An aspartate, its negative charge set in a helix at one edge of the binding site, was the most distinctive residue on this face of the target, an RloB domain-containing protein from Pleomorphochaeta sp. A helical minibinder of 66 residues lay across the site.

Target sequence: MKTRKRKNQAPRKTMLIVGANEKEALFFSQVRKDARYSNLSVEWAGGESNLEKLISIASRKRSSGKFNEVWLVFSFVDLGVDVETVKELIPIATKKKVNLCWSNPGINLWYLFHFRGANGLITDSDSIDNAIKKEIPDYKNTAKYLRTEGLDFYQRICVKDNDANRNARAYNEAVENVLGLPAINYIELHLAIIENCGAANFTQNQRTIGM

Starting binder: MTRRELIRAYRALEYEYRSVARFFWYLFEKLRERGADSEAVRALSRKRERTMRRFERRLARIKARI

Predicted starting complex, target first:
Amino acid sequence: MKTRKRKNQAPRKTMLIVGANEKEALFFSQVRKDARYSNLSVEWAGGESNLEKLISIASRKRSSGKFNEVWLVFSFVDLGVDVETVKELIPIATKKKVNLCWSNPGINLWYLFHFRGANGLITDSDSIDNAIKKEIPDYKNTAKYLRTEGLDFYQRICVKDNDANRNARAYNEAVENVLGLPAINYIELHLAIIENCGAANFTQNQRTIGM
Amino acid sequence: MTRRELIRAYRALEYEYRSVARFFWYLFEKLRERGADSEAVRALSRKRERTMRRFERRLARIKARI
């Protein structure tokens, strides 16, 4: 077995995303695959629905796989959690070095914000899906969709990520006083992804846009 | 160019289009973190608009030949 001698190289940053629901993991797997982020791994937690146990699962996967950071992606509606539960678990997740990425009610809110904002509190997940279908008629909020007709779902929406950020920030500002937390913090995860995994493209990107 | 070559060129340009879109997203977030003034944000917004429109026209031209 040969060991390569190392000198003065910055450590390679590695990142893990654990999806509580399979459809969340499949979406971020599409992000990884499309952008060819070799430093990013994406896993499904395997069906656990208790948030504290999910935090422990993510923590153990980070340690055993020697990842620099881990993000647990979950939705309020899929886990049946409320704001008070999430607020209590934030310090526990921090102590275990697990970053939380949530959506309230669910990941379809992130998808919706690619196409439009919201004028008031959204509580009906089916109305979100119906609005998305106006833009993407084949859309379904399922893991099966993302494995079949929606294999390119991320590719179809990603050029609108800037719109999604704007709409998500505006919505959070409008509802945070009522809910007690931001409804969605996907912006932070997407920023972490590009900072940890996207730097290889920055030089070419700068040339392409004339910077 | 063959049909296969046009499809390959379309997919390569499409990949570049998405990569640039993600880069603009990153640049806007960096401006926001720095508290950049509204003129810097508007200038980047205009640059994004011109760049993305140029990509979209190039993609449309290739697709029309397929």

Every structure and binding effect described here was computed, not measured. Each variant carried mutations in the binder and was compared with the template, the best design up to that point.

The variant with phenylalanine in place of Trp25 and leucine in place of Phe28 was predicted to bind about as strongly as the template. In the binder's first helix, Trp25 had lain against the target's Asp161, Asn162, Asn165, His190, Leu191 and Ile194, hydrogen bonding to Asn165. Phenylalanine lost that bond but kept most neighbours and made a backbone hydrogen bond to Asn162, which Leu28 only grazed. The indole seemed dispensable, but the template stayed.

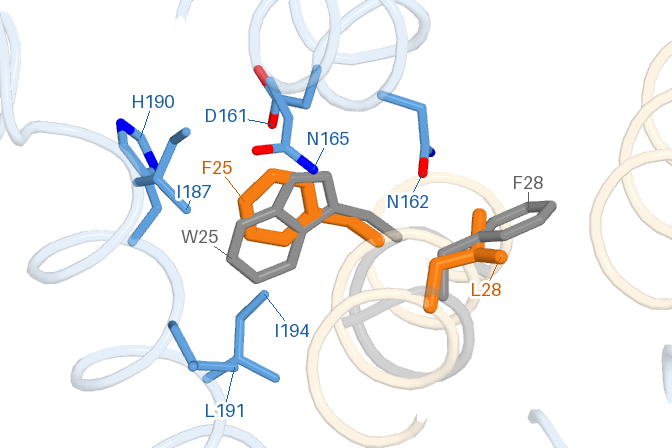
Phe25 and Leu28 near the target's Asn162, Asn165 and His190, with old side chains gray, new ones orange and target residues blue. Here and below, any dashes link polar atoms that lie close in one sampled model; the description keeps to bonds found in a majority of the models.

Glutamine in place of Arg18 was expected to weaken binding greatly. The arginine had formed a salt bridge with the target's Asp34 and rested against Gln155 and Cys158. The variant could not be placed reliably on the target, so the cause remained uncertain.

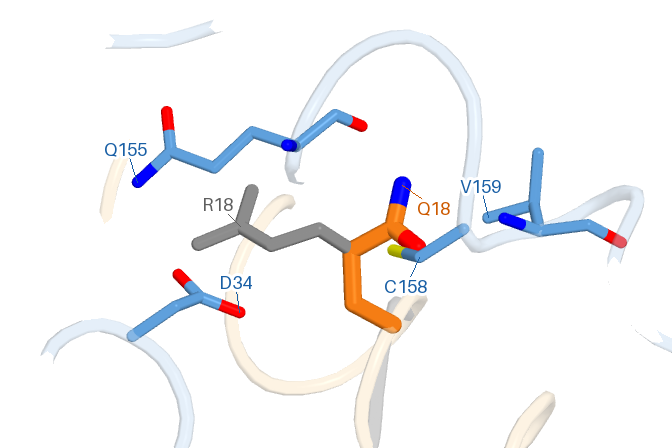
Gln18, laid onto the earlier pose, near the target's Asp34, Gln155 and Cys158.

Introducing methionine in place of Trp25 and leucine in place of Phe28 brought a steep decline in predicted binding. No dependable pose emerged. Leu28 had been tolerated beside Phe25, so giving up both aromatic rings near the target's Asn162 may have been too much.

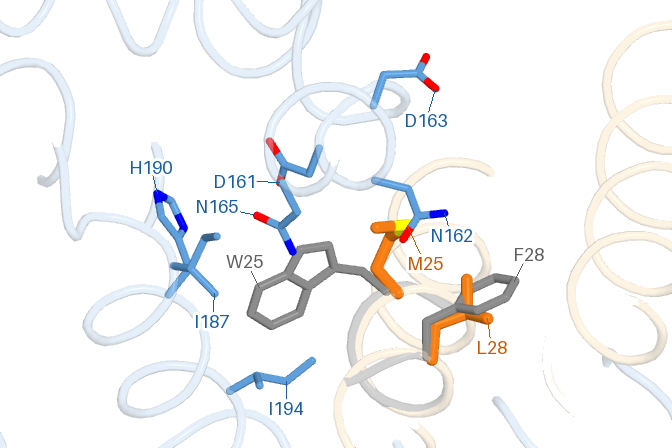
Met25 and Leu28, laid onto the earlier pose, near the target's Asn162, Asn165 and His190.

In the model, tryptophan in place of Arg32 appeared to leave the binder better at binding the target. The arginine had pressed its positive charge close to the target's Arg169. Tryptophan kept the contact without the repulsion, a plausible source of the gain, since an aromatic face suits a guanidinium group. The binder's Arg48 also gained a hydrogen bond to the target's Asn162. This variant became the template.

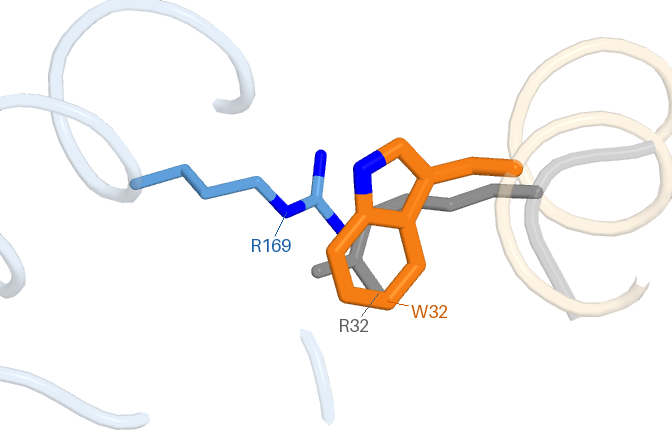
Trp32 beside the target's Arg169.

The variant with serine in place of Tyr17 and glycine in place of Arg22 performed far worse than the template in the prediction. Serine gave up the tyrosine's contact with the target's Val159. Glycine lost the arginine's salt bridge to Asp34, hydrogen bond to Tyr154 and contact with Ala35, and may also have loosened the helix. Either mutation could have been responsible.

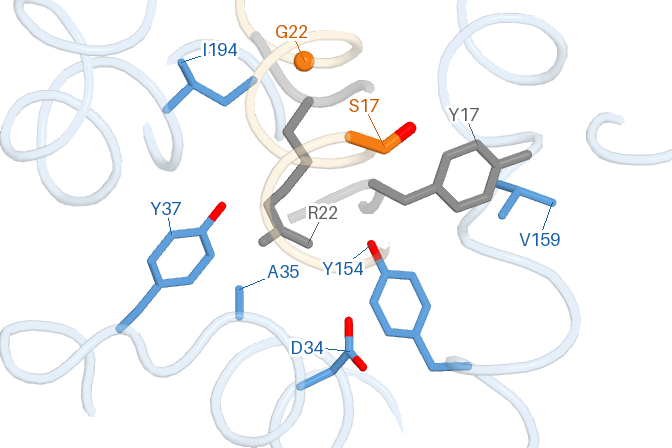
Ser17 and Gly22 with the target's Asp34, Tyr154 and Val159.

With histidine in place of Arg18 and glutamine in place of Trp32, the binder was predicted to bind much less strongly. The side chains that had met the target's Asp34 and Arg169 changed together, and no trustworthy pose was found to apportion the loss.

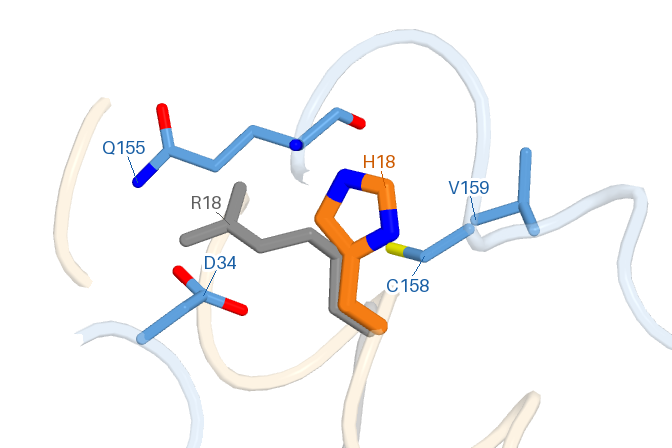
His18, laid onto the earlier pose, near the target's Asp34, Gln155 and Cys158.

Asparagine in place of Phe23 was expected to weaken binding. The ring had nestled among the target's Phe202, Asn205, Gln206 and Ile209. Asparagine hydrogen bonded to Asn205 but no longer reached Gln206, and the binder's Val20 and Lys47 lost interactions with Ile209. A small amide was apparently a poor substitute for a broad nonpolar surface.

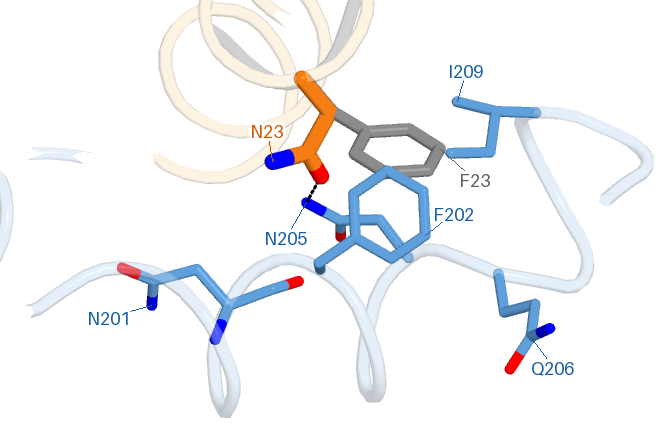
Asn23 among the target's Phe202, Asn205 and Ile209.

Putting methionine in place of Arg22 produced a large drop in predicted binding. Methionine settled against the target's Ile194, abandoning Asp34, Ala35 and Tyr154. This lone mutation suggested that length was not enough here, and that the arginine's charge and hydrogen bonding mattered.

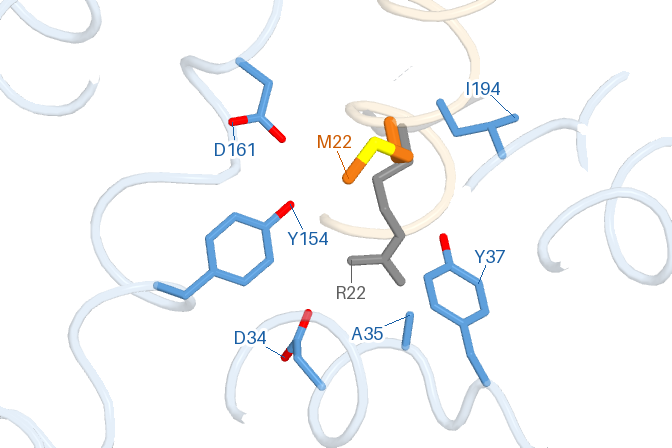
Met22 with the target's Asp34, Tyr154 and Ile194.

Alanine in place of Phe28 and proline in place of Glu29 left the modelled binder far worse at binding. Position 28 brushed the target's Asn162 before and after. Proline touched Ile187 and Leu191 but forfeited the glutamate's hydrogen bond to Asn165 and salt bridge to Arg169. Lacking an amide hydrogen, it may also have strained the helix, though its share of the loss was not isolated.

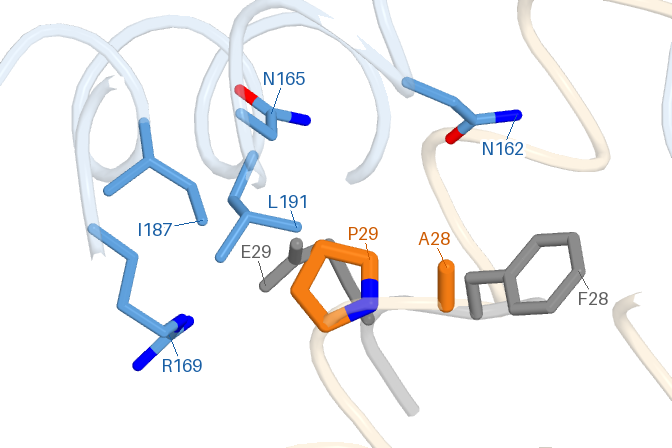
Ala28 and Pro29 near the target's Asn162, Asn165 and Arg169.

Against the target, the variant with leucine in place of Ser19 and histidine in place of Arg22 was computed to perform far worse than the template. Leucine lost the serine's hydrogen bond to the target's Asn205 and made only glancing contacts. Histidine hydrogen bonded to Tyr154 and Asp161 but did not bridge to Asp34, again hinting that the charge pair was hard to replace.

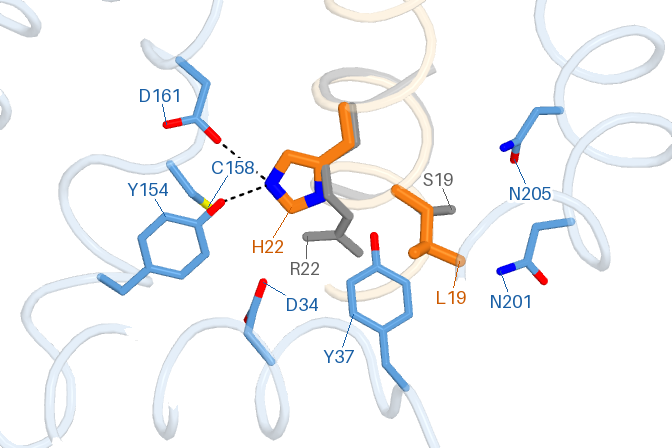
Leu19 and His22 with the target's Asp34, Tyr154, Asp161 and Asn205.

The variant with methionine in place of Trp25 and phenylalanine in place of Met52 was predicted to bind more strongly. Met25 retained much of the tryptophan's pocket on the target, including Asn162, His190 and Ile194, without the hydrogen bond to Asn165. Phe52, in the second helix, skimmed Val159 just as methionine had, while the binder's Arg48 traded its bond to Asn162 for a salt bridge with Asp163. The contacts did not clearly explain the gain. Unlike the earlier Met25 variant, this one had Phe28, Trp32 and Phe52, so context seemed to matter. Both mutations entered the template.

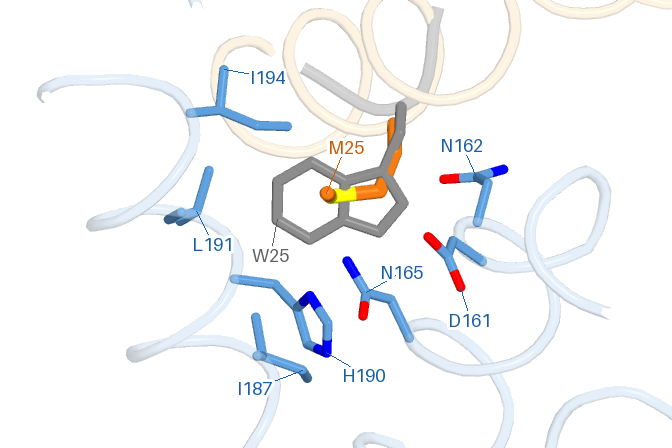
Met25 among the target's Asn162, Asn165, His190 and Ile194.

Glutamate in place of Ser19 was expected to leave binding about as it was. Its hydrogen bond went to the target's Asn201 instead of Asn205, and the binder's Glu16 lost one to Thr208. One polar partner seemingly served as well as another, and serine stayed.

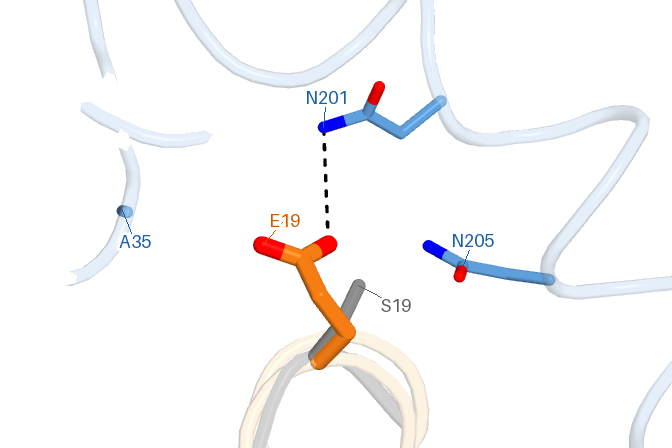
Glu19 near the target's Asn201 and Asn205.

Introducing tyrosine in place of Leu27 and alanine in place of Trp32 gave a sharp decline in predicted binding. Tyrosine kept the leucine's contact with the target's Met211 and added Ile209, but alanine scarcely reached Arg169, and the binder's Arg22 lost its bond to Tyr154. Uncovering Arg169 was one possible cause, and crowding by the tyrosine another.

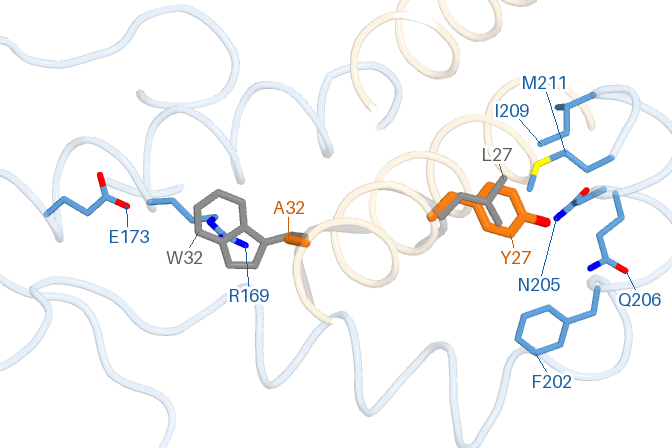
Tyr27 and Ala32 with the target's Arg169, Ile209 and Met211.

In the model, leucine in place of Phe24 and tyrosine in place of Lys47 left the binder no better or worse at binding. Leucine drew back from the target's Ile209. Tyrosine, reaching from the second helix, preserved the lysine's hydrogen bond to the Ile209 backbone and leaned on that residue instead of Met211. The changes may have offset each other, and neither was kept.

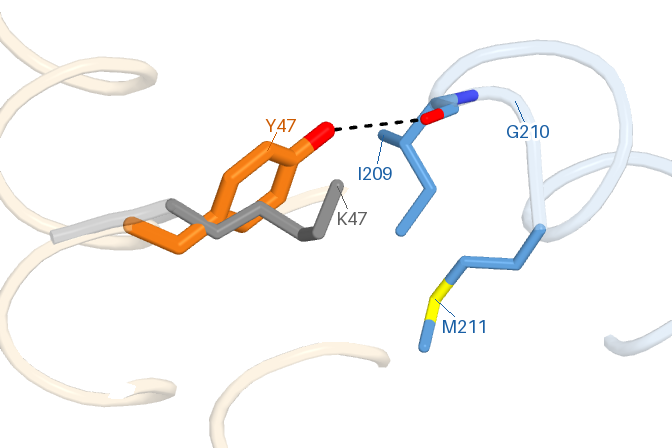
Tyr47 beside the target's Ile209, Gly210 and Met211.

The variant with arginine in place of Glu33 and aspartate in place of Ser45 performed better than the template in the prediction. Glu33 had only brushed the target's Leu191, whereas arginine formed a salt bridge with Glu188. Position 45 had no lasting contact with the target in either form. The new charge pair was the likelier explanation, although neither mutation was tested alone. Both were carried forward.

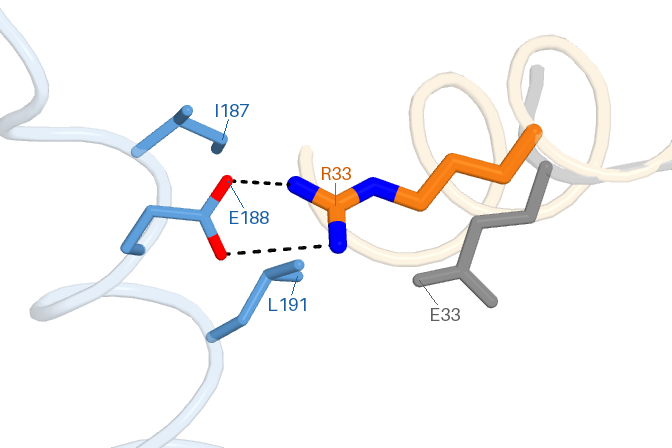
Arg33 with the target's Ile187, Glu188 and Leu191.

With aspartate in place of Arg18, the binder was computed to bind about as strongly as the template. The aspartate still touched the target's Asp34 and Cys158, but a like-charge encounter replaced the salt bridge. New contacts, from the binder's Glu14 to Gln155 and from its Tyr15 to Ala35, may have compensated. The bridge thus appeared inessential in this template, and the contacts did not explain why glutamine and histidine had fared so differently in earlier ones. Arg18 was retained.

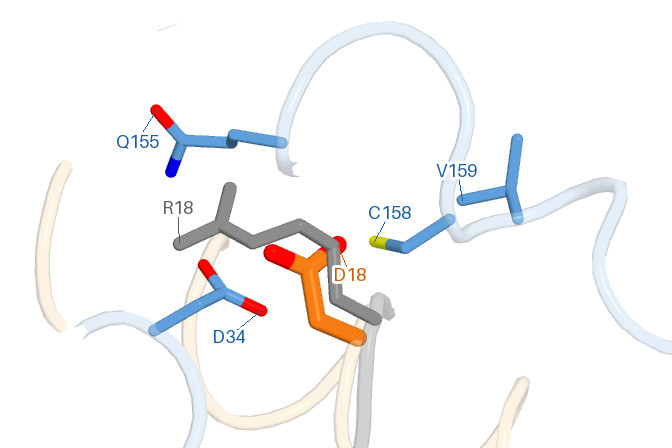
Asp18 near the target's Asp34, Gln155 and Cys158.

Asparagine in place of Arg22 and phenylalanine in place of Trp32 were expected to weaken binding severely. Phenylalanine still lay against the target's Arg169, but asparagine exchanged Asp34 and Tyr154 for a hydrogen bond to Tyr37 and contact with Ile194. The loss of Arg22 was the likelier cause, since every variant lacking it had suffered heavily.

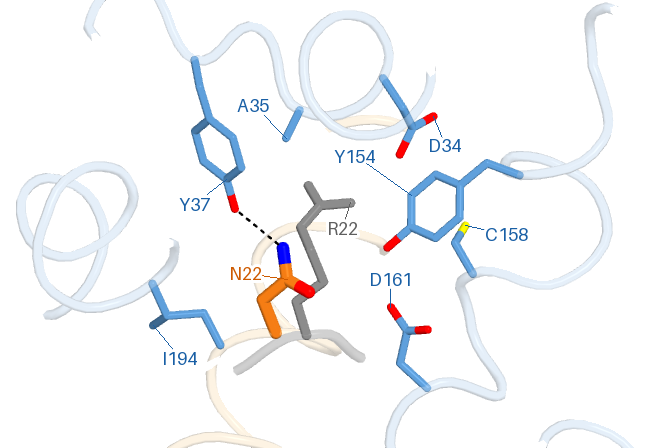
Asn22 with the target's Asp34, Tyr37, Tyr154 and Ile194.

The best design carried Met25, Trp32, Arg33, Asp45 and Phe52. It was predicted to bind far better than the starting binder, with a confidently modelled interface.

Final binder: MTRRELIRAYRALEYEYRSVARFFMYLFEKLWRRGADSEAVRALDRKRERTFRRFERRLARIKARI

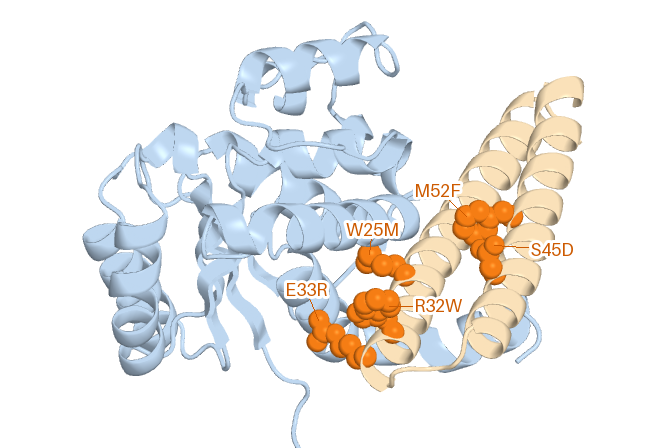
The final complex, with the target pale blue, the binder pale orange and side chains that differ from the start as orange spheres.

The predictions favored a binder whose first helix carried the interface, with arginine at 22 to engage the target's Asp34 and Tyr154, and phenylalanine at 23 against Phe202 and Ile209. Position 25 accepted a bulky nonpolar side chain, although methionine succeeded only alongside Phe28, Trp32 and Phe52. Further along, the favored arrangement met the target's Arg169 with glutamate at 29 and tryptophan at 32, and its Glu188 with arginine at 33. Position 19 tolerated either polar residue tried, while arginine or aspartate served at 18. The predictions argued against replacing Arg22, a small polar residue at 23, glutamine at 18 and a positive charge at 32, and, less certainly, against glycine or proline within the binding helix.